# Reading an interface: a helical minibinder on FliJ

Target, the bacterial flagellar protein FliJ: MKRFSFRLGSMLDYRRYLEKRAQRDLGNAQNEQARRKKVAEELGDKREDISKECSDETFRGIDVPSYHLYTSFLRILNQDLEKAHMSLKQGEEKIRAHEAVLKRKSIEKKSLEILKELQFKEYKLTRERAEQKAIDELVIMRRGYKA

Starting binder, a 94-residue minibinder: MSPEEVEEVIDRVRERLEVIKEKAVSPEDKEDVRELEEAFEWAVEQYERYGDPEAVALVGLQMYLFVKSNPYLREEADPDMEEKLEEYLEELFE

Computed backbone of the complex, before any changes:
């Protein structure tokens, strides 16, 4: 009685590992993008707060040195926001690249899973035929024994 | 795939298996090539007996992926055949 053994089992294990690695890489890229979005959101909120504070102080009669402090800080925030937006765009491209790799690794793994199922189906048929042949041989021997 | 396409895959994969069998050096690579060859001949039997080309495409794709990933064998890669097999197998998935 022979157990089923998939001849490409080591390759299937390797394809499963590659798929899991691609999933992890995509997850890491997604986590990094979430952090980039949070940084951009925080910078945007801060720019809005400083702009409102500057407007309020201007209404109250702001002096020239204080106005220059606000505009200098707003200039720095705008530069930082530009950098954050560039990082977001680069992160989106990285995510698309990781998604393409994951799709490819999933197909490669699934193709071996399907092959394993095809081999298992043939194994079951071969086993069933052997069992039926053994039964038929016992019936023939029983007839001869009683004869 | 059409019967002509299946026969082309069979011929191309058999030819490539013979080449990589000669080029494989490490014991691990030699065992992998032997297993691929055995699996492929089983797949050809499924096609000949039942008319089912699926196993031929599956093992053929795995052979080309093995070749592409191996630094000593990657010159034997066939990107056009690999893409053709991937497209066929995507139809099997959905």
């Amino acid at each position: 009685m022979k157990r089923f053994s998939f001849r490409l089992g080591s390759m299937l294990d390797y394809r499963r590992y590659l798929e899991k690695r691609a999933q992890r890489d995509l997850g890491n890229a997604q986590n990094e993008q979430a952090r980039r979005k949070k940084v951009a959101e925080e910078l945007g909120d801060k720019r809005e707060d400083i702009s409102k504070e500057c407007s309020d102080e201007t209404f109250r009669g702001i002096d020239v040195p204080s106005y220059h402090l606000y505009t200098s800080f707003l200039r720095i925030l705008n530069q930082d926001l530009e950098k954050a937006h560039m990082s977001l765009k680069q992160g989106e491209e990285k995510i698309r690249a990781h998604e393409a790799v994951l799709k490819r690794k999933s197909i490669e793994k699934k193709s071996l899973e399907i092959l394993k199922e095809l081999q298992f189906k043939e194994y079951k048929l071969t086993r069933e035929r052997a069992e039926q042949k053994a039964i038929d041989e016992l019936v023939i021997m029983r007839r001869g024994y009683k004869a | 795939m059409s019967p002509e396409e299946v026969e082309e895959v069979i011929d191309r994969v058999r030819e490539r298996l013979e080449v990589i069998k000669e080029k494989a050096v490490s014991p691990e690579d030699k065992e992998d090539v032997r297993e691929l060859e055995e699996a492929f001949e089983w797949a050809v039997e499924q096609y000949e007996r039942y008319g089912d080309p699926e196993a031929v495409a599956l093992v053929g794709l795995q052979m080309y992926l093995f070749v592409k990933s191996n630094p000593y064998l990657r010159e034997e890669a066939d990107p056009d055949m690999e893409e053709k097999l991937e497209e066929y197998l995507e139809e099997l998935f959905e």

FliJ belongs to the export machinery that helps build the bacterial flagellum. The structures and effects below are computed by a structure prediction model, not measured, and may not reflect real binding.

## The site and the three helices that meet it

The binder approaches two stretches of the target. One holds R7, L8, M11 and R15; the other runs from R104 to E122. Greasy residues (I107, L112, I114, L115, L118) sit among charged ones (R104, E108, K110, E122).

In the starting design, binder helix 2 covers the first stretch and reaches E122. L36 packs on L8 and M11, E38 forms a salt bridge with R7, and W42 packs around L115, L118, Q119 and E122. Helix 3 fills the middle with L58, V59, Q62 and L65. Helix 4 brings F93 against I107, K110, S111 and I114, while E86 lies near E108, a like charge.

Each trial edits the parent, meaning the best design so far. The starting design is the first parent.

## Helix 3 and its neighbors

Classify the effect of V59Y/Q62I on predicted interface affinity: enhancing, neutral or detrimental?

Detrimental, by prediction, so the parent stays. In the parent, V59 packs on the target's L115, and Q62 packs on L112 while hydrogen bonding to R15, S111 and the backbone of E108. The model places neither new side chain reliably. Isoleucine's side chain cannot hydrogen bond, which may contribute, but the trial does not separate the two edits.

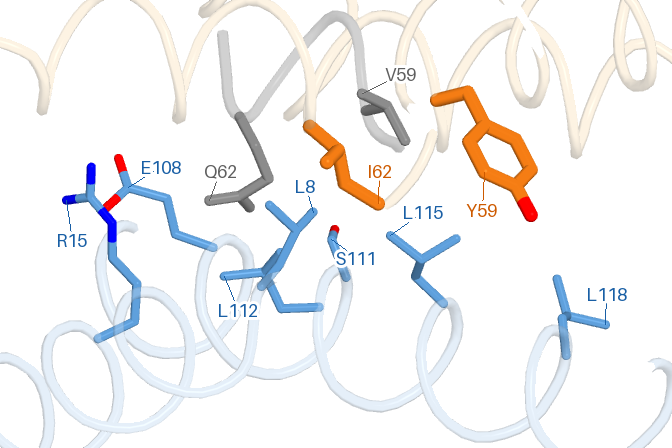
Close-up of V59Y/Q62I, old side chains gray and new ones orange, with target residues L8, R15, E108, S111, L112, L115 and L118 in blue. Dashes in these pictures mark polar contacts in a single prediction; the text counts only contacts that most of the models share.

Is it correct to say that the E35W/F93Q variant outperforms the parent in predicted binding?

Incorrect; it is expected to underperform, and neither edit is kept. E35 only grazes the target's R7 and L8, whereas F93 packs on I107, K110, S111 and I114. The new contacts cannot be read with confidence. Polar glutamine probably suits the greasy part of that surface less well than phenylalanine, though E35W may share the blame.

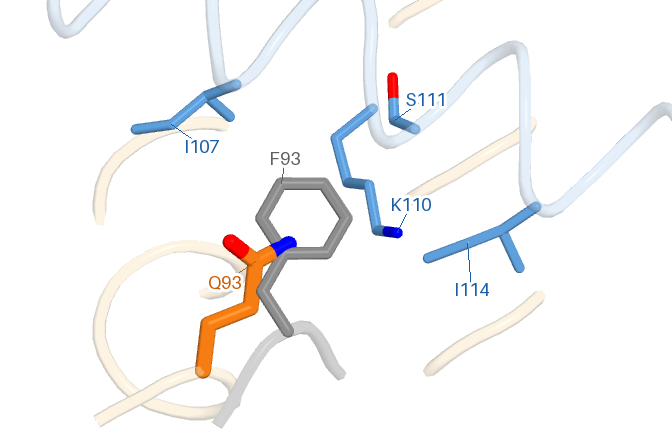
Close-up of F93Q, with target residues I107, K110, S111 and I114.

Does F66S improve predicted complementarity with the target?

No, binding is predicted to worsen, and the parent keeps F66. This helix 3 residue has only marginal contact with the target's M11 and R15, and the variant's own contacts are unresolved. A plausible reason is that small, polar serine gives up the greasy surface phenylalanine offers near M11.

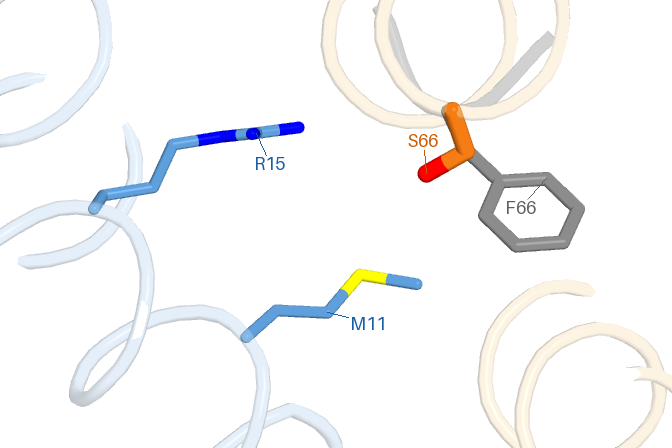
Close-up of F66S, with target residues M11 and R15.

Were the binder to carry L58W, how would it be expected to fare against the parent?

Likely worse, so L58 remains. The leucine packs on S111, I114 and L115 of the target. Where the tryptophan would settle is unclear in the model. Tryptophan is as greasy as the site could ask for, so its size is the likelier problem.

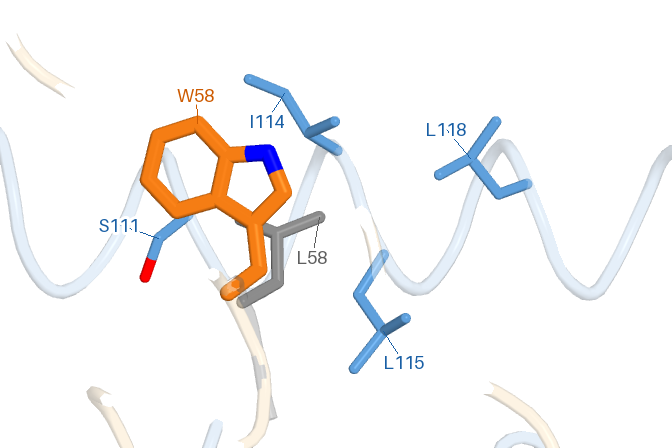
Close-up of L58W, with target residues S111, I114, L115 and L118.

## From the R7 loop to L118

Classify the effect of L36K on predicted interface affinity: enhancing, neutral or detrimental?

Strongly detrimental, the model expects, and the edit is dropped. L36, on helix 2, packs on the target's L8 and M11. No dependable contacts are available for the lysine, but the chemistry offers a reason: a positive charge is a poor replacement for a greasy side chain between two greasy partners.

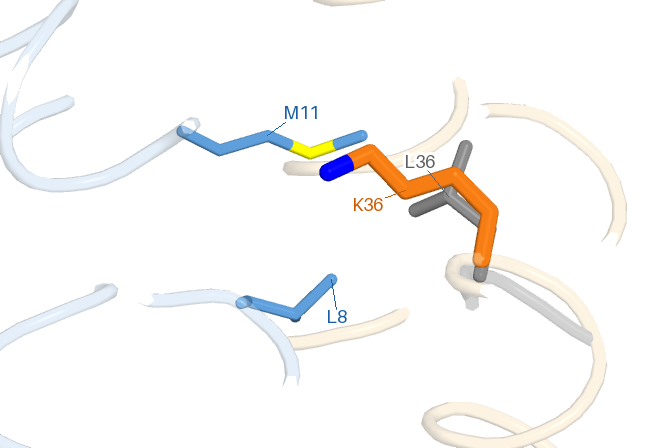
Close-up of L36K, the variant laid onto the earlier design's pose, with target residues L8 and M11.

Is it correct to say that the L65D variant outperforms the parent in predicted binding?

Incorrect; it is predicted to fall far short, and L65 stays. This helix 3 leucine packs on the target's R15 and E108. The aspartate's position is not predicted with confidence. Its negative charge could be drawn to R15, but it would also sit near the like charge of E108, and the greasy contact would be gone; that may be why it fails.

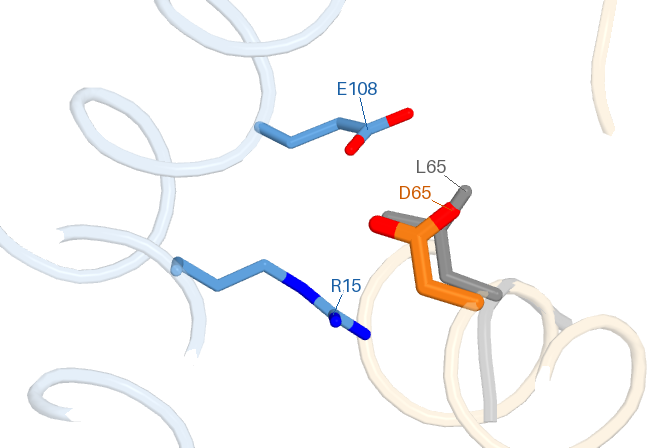
Close-up of L65D, the variant laid onto the earlier design's pose, with target residues R15 and E108.

Does A55Y improve predicted complementarity with the target?

No, the prediction is for weaker binding, and the parent is unchanged. A55, on helix 3, lies at the edge of contact with the target's L115 and L118. The model gives no trustworthy view of the tyrosine there. One inference is that the spot has little room for a large side chain.

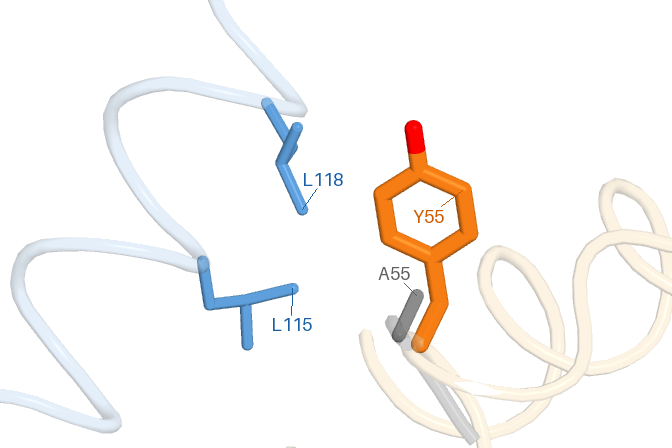
Close-up of A55Y, with target residues L115 and L118.

Were the binder to carry E35K, how would it be expected to fare against the parent?

Likely on par, so E35 is retained. Glutamate and lysine alike make only slight contact with the target's R7 and L8. Reversing the charge might be expected to matter beside R7, but with so light a touch it probably has little to act on.

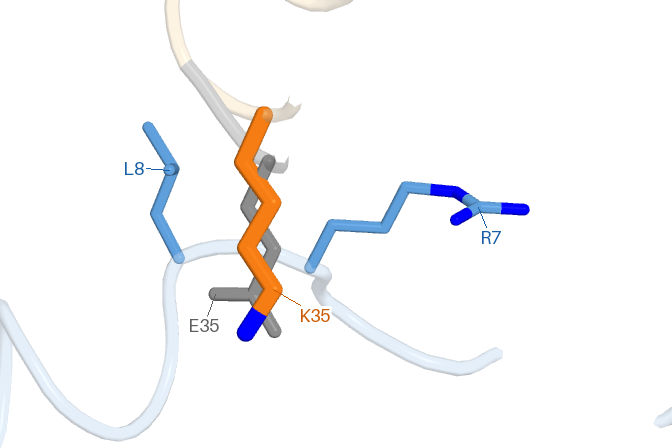
Close-up of E35K, with target residues R7 and L8.

## The E122 end, the R7 backbone and the middle of helix 3

Classify the effect of W42F on predicted interface affinity: enhancing, neutral or detrimental?

Enhancing, by prediction, and F42 enters the parent. W42 packs on the target's L115, L118, Q119 and E122 and hydrogen bonds to E122. F42 keeps all of that packing but loses the hydrogen bond. Elsewhere, Y50 gains a hydrogen bond to E122 and E35 now packs on R7, while R49 comes near R129, a like charge. The smaller aromatic seems to be enough here, with Y50 perhaps making up for the lost bond.

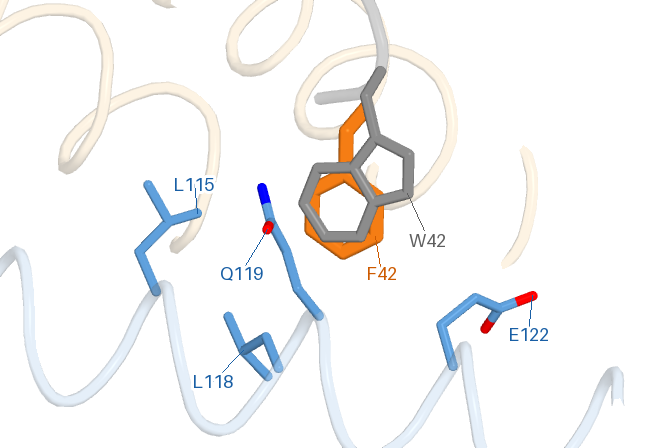
Close-up of W42F, with target residues L115, L118, Q119 and E122.

Is it correct to say that the E35N variant outperforms the parent in predicted binding?

Correct; it is expected to do better, and N35 joins F42 in the parent. E35 packs on the target's R7. N35 keeps that packing and its side chain adds a hydrogen bond to R7's backbone. That extra bond, made by a neutral polar group, is the likeliest source of the gain.

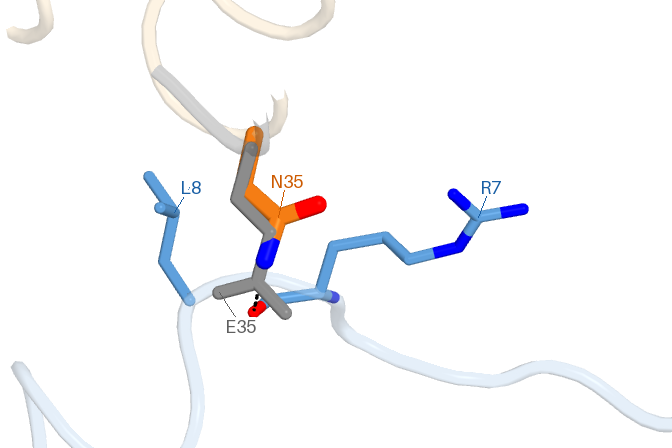
Close-up of E35N, with target residues R7 and L8.

Does Q62H improve predicted complementarity with the target?

No, binding is predicted to be much worse, and Q62 stays. The glutamine packs on the target's L112 and hydrogen bonds to R15, S111 and the backbone of E108. The model is unsure where the histidine goes. Since histidine can also hydrogen bond, simple chemistry does not account for so large a drop.

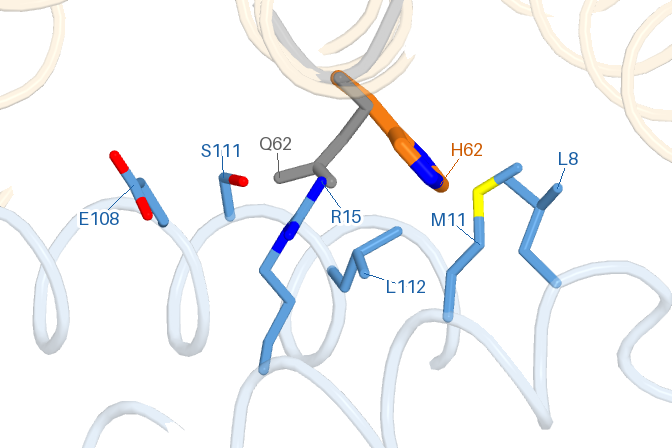
Close-up of Q62H, the variant laid onto the earlier design's pose, with target residues L8, M11, R15, E108, S111 and L112.

## Helix 4 by R104 and E108, helix 2 over M11

Were the binder to carry E86L, how would it be expected to fare against the parent?

Likely better, and L86 is carried forward with F42 and N35. E86 sits near the target's E108, negative beside negative. L86 instead packs on R104 and I107, and nearby E83 gains a salt bridge with R104. Removing a repulsion while adding greasy contact is a reasonable explanation.

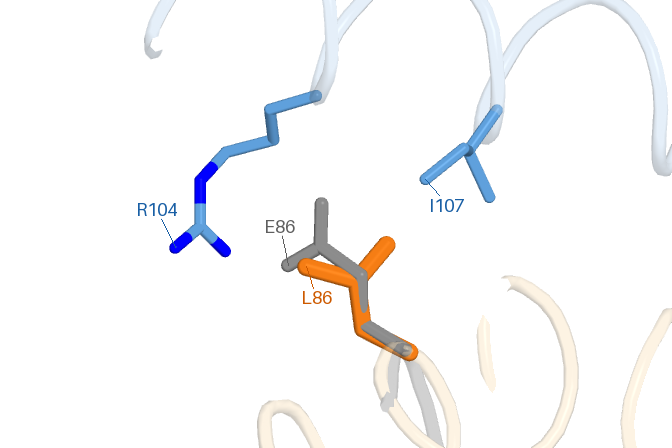
Close-up of E86L, with target residues R104 and I107.

Classify the effect of L86Y/F93M on predicted interface affinity: enhancing, neutral or detrimental?

Neutral, the model expects, so L86 and F93 remain. Y86 keeps the packing on the target's R104 and I107 and adds both packing and a hydrogen bond to E108. M93 touches the same residues as F93: I107, K110, S111 and I114. Elsewhere, Q62 loses its hydrogen bond to S111 and F66 its packing on M11. These gains and losses may cancel, but the edits were not separated.

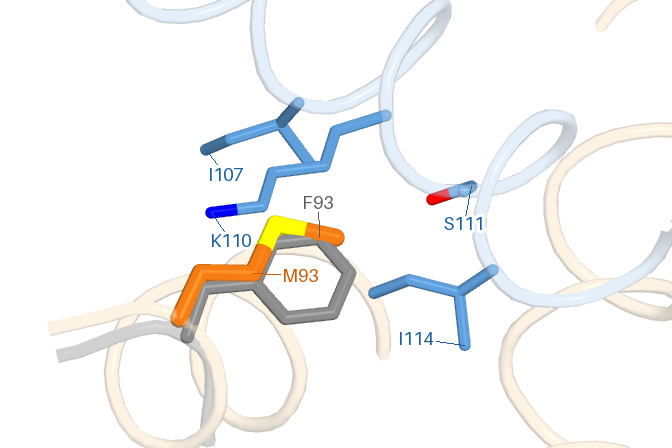
Close-up of F93M, with target residues I107, K110, S111 and I114.

Is it correct to say that the D32M variant outperforms the parent in predicted binding?

Incorrect; performance is predicted to be on par, and D32 stays. Aspartate and methionine both pack on the target's M11. With methionine, E38 gains a salt bridge with R7 and Q62 touches M11, but L36 loses its own contact with M11. The greasier side chain may simply take over contact that L36 was already providing.

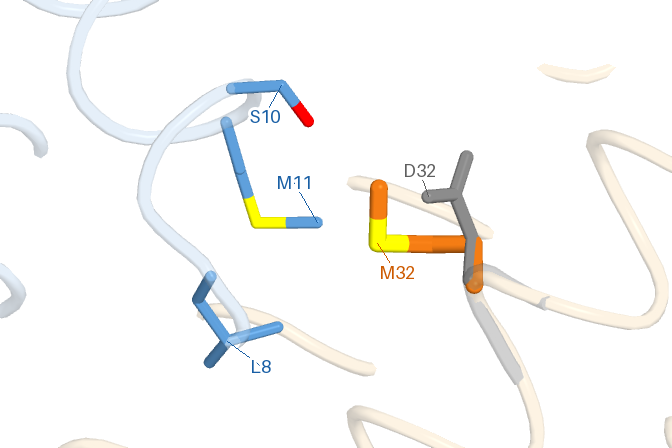
Close-up of D32M, with target residues L8, S10 and M11.

## Helices 2, 3 and 4 along the second stretch

Does R49E/A55L improve predicted complementarity with the target?

No, binding is expected to worsen, and neither edit is kept. R49 forms a salt bridge with the target's E122, though it also lies near the like-charged R129. E49 holds no lasting contact. L55 does pack on L115 and L118, but F42 loses L118, and Q46 and Y50 both lose their hydrogen bonds to E122. Placing a negative charge near E122 may be the cause, although A55L cannot be cleared.

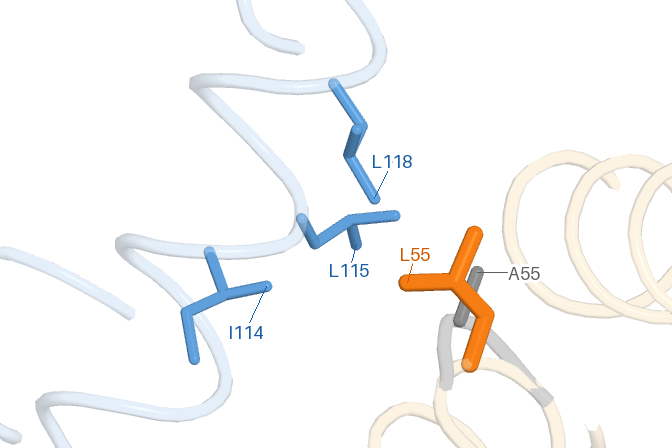
Close-up of A55L, with target residues I114, L115 and L118.

Were the binder to carry L58I/Q62H, how would it be expected to fare against the parent?

Likely better, and both edits join the parent. I58 packs on the same target residues as L58: S111, I114 and L115. H62 packs on R15, E108 and L112 and keeps hydrogen bonds to S111 and the backbone of E108, though not the one to R15. E38 gains a salt bridge with R7. Q62H alone did badly on an earlier parent that still had E86, so its effect seems to depend on its surroundings. L58I was not tested alone, and the contacts do not show which change matters.

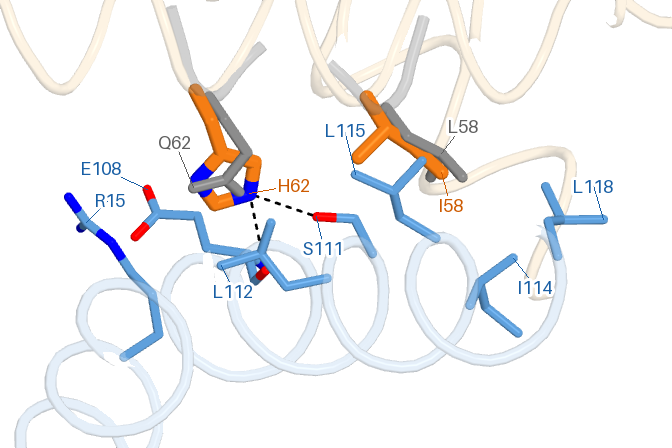
Close-up of L58I/Q62H, with target residues R15, E108, S111, L112, I114, L115 and L118.

Classify the effect of I58V on predicted interface affinity: enhancing, neutral or detrimental?

Neutral, by prediction, so I58 is retained. Valine still packs on the target's S111 and L115, but exchanges I114 for L112. Both side chains are greasy and similar in size, which probably explains the small difference.

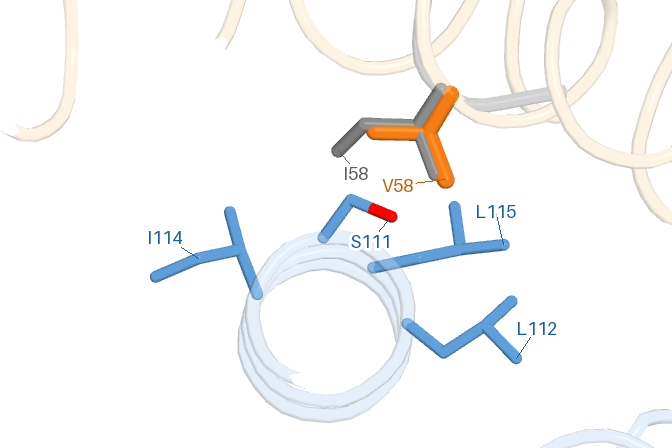
Close-up of I58V, with target residues S111, L112, I114 and L115.

Is it correct to say that the L86Y variant outperforms the parent in predicted binding?

Incorrect; it is expected to perform on par, and L86 stays. Y86 packs on the target's R104 and E108 and hydrogen bonds to E108, but it gives up I107, and L65 loses its packing on R15. The polar gain appears to be offset by lost packing.

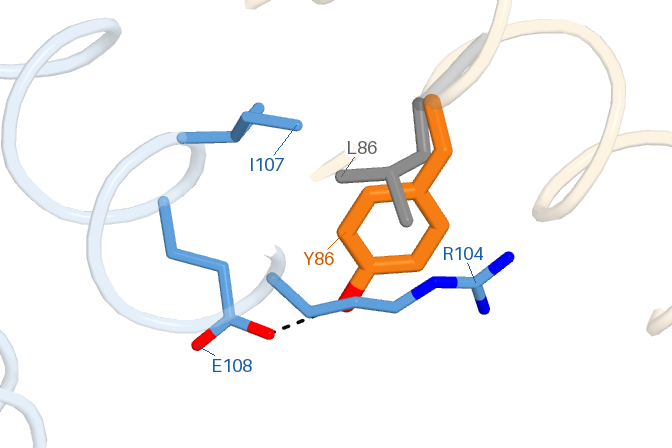
Close-up of L86Y, with target residues R104, I107 and E108.

## The design that results

The best design carries E35N, W42F, L58I, Q62H and E86L, and is predicted to bind far better than the starting one.

Final binder: MSPEEVEEVIDRVRERLEVIKEKAVSPEDKEDVRNLEEAFEFAVEQYERYGDPEAVAIVGLHMYLFVKSNPYLREEADPDMEEKLLEYLEELFE

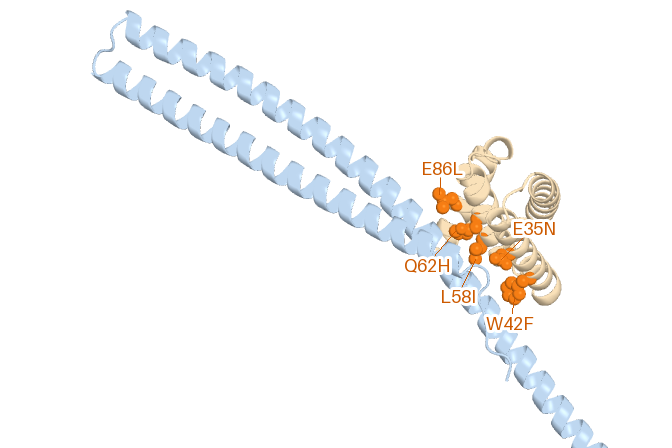
The whole final complex, target pale blue and binder pale orange, with the side chains that differ from the start as orange spheres.

## What this target wants from a binder

At the R7 end, the predictions favor a greasy residue at position 36, against L8 and M11, and strongly disfavor lysine there. Asparagine suits position 35, where it can reach R7's backbone. E38 offers R7 an opposite charge, though it was never varied. Position 32 tolerates either aspartate or methionine.

In the middle, position 65 favors leucine over aspartate beside R15 and E108, and position 66 favors phenylalanine over serine. Position 62 calls for a side chain that can hydrogen bond around S111 and E108, but the choice between glutamine and histidine depends on the rest of the design.

Against S111 and L115, position 58 favors a mid-sized greasy side chain: isoleucine and valine come out alike, while tryptophan does worse. Position 55 seems best left small, since tyrosine does worse there; leucine was tried only together with R49E.

Toward E122, phenylalanine is favored over tryptophan at position 42, supported by Q46, R49 and Y50. Keeping a positive charge at position 49 looks sensible, though that edit was never isolated.

On helix 4, position 86 favors leucine over glutamate near E108, with tyrosine about equal to leucine. Position 93 appears to want a greasy side chain over I107 and I114. Phenylalanine serves, and methionine held level alongside L86Y; glutamine was in a variant that did worse, but only together with E35W. Acids at positions 83 and 90 pair with R104 and K103 in the final model.

Overall, the predictions favor greasy side chains over the greasy patches and opposite charges beside the charged residues. They advise against burying a charge at positions 36 or 65, forcing bulk into positions 55 or 58, or setting an acid beside E108.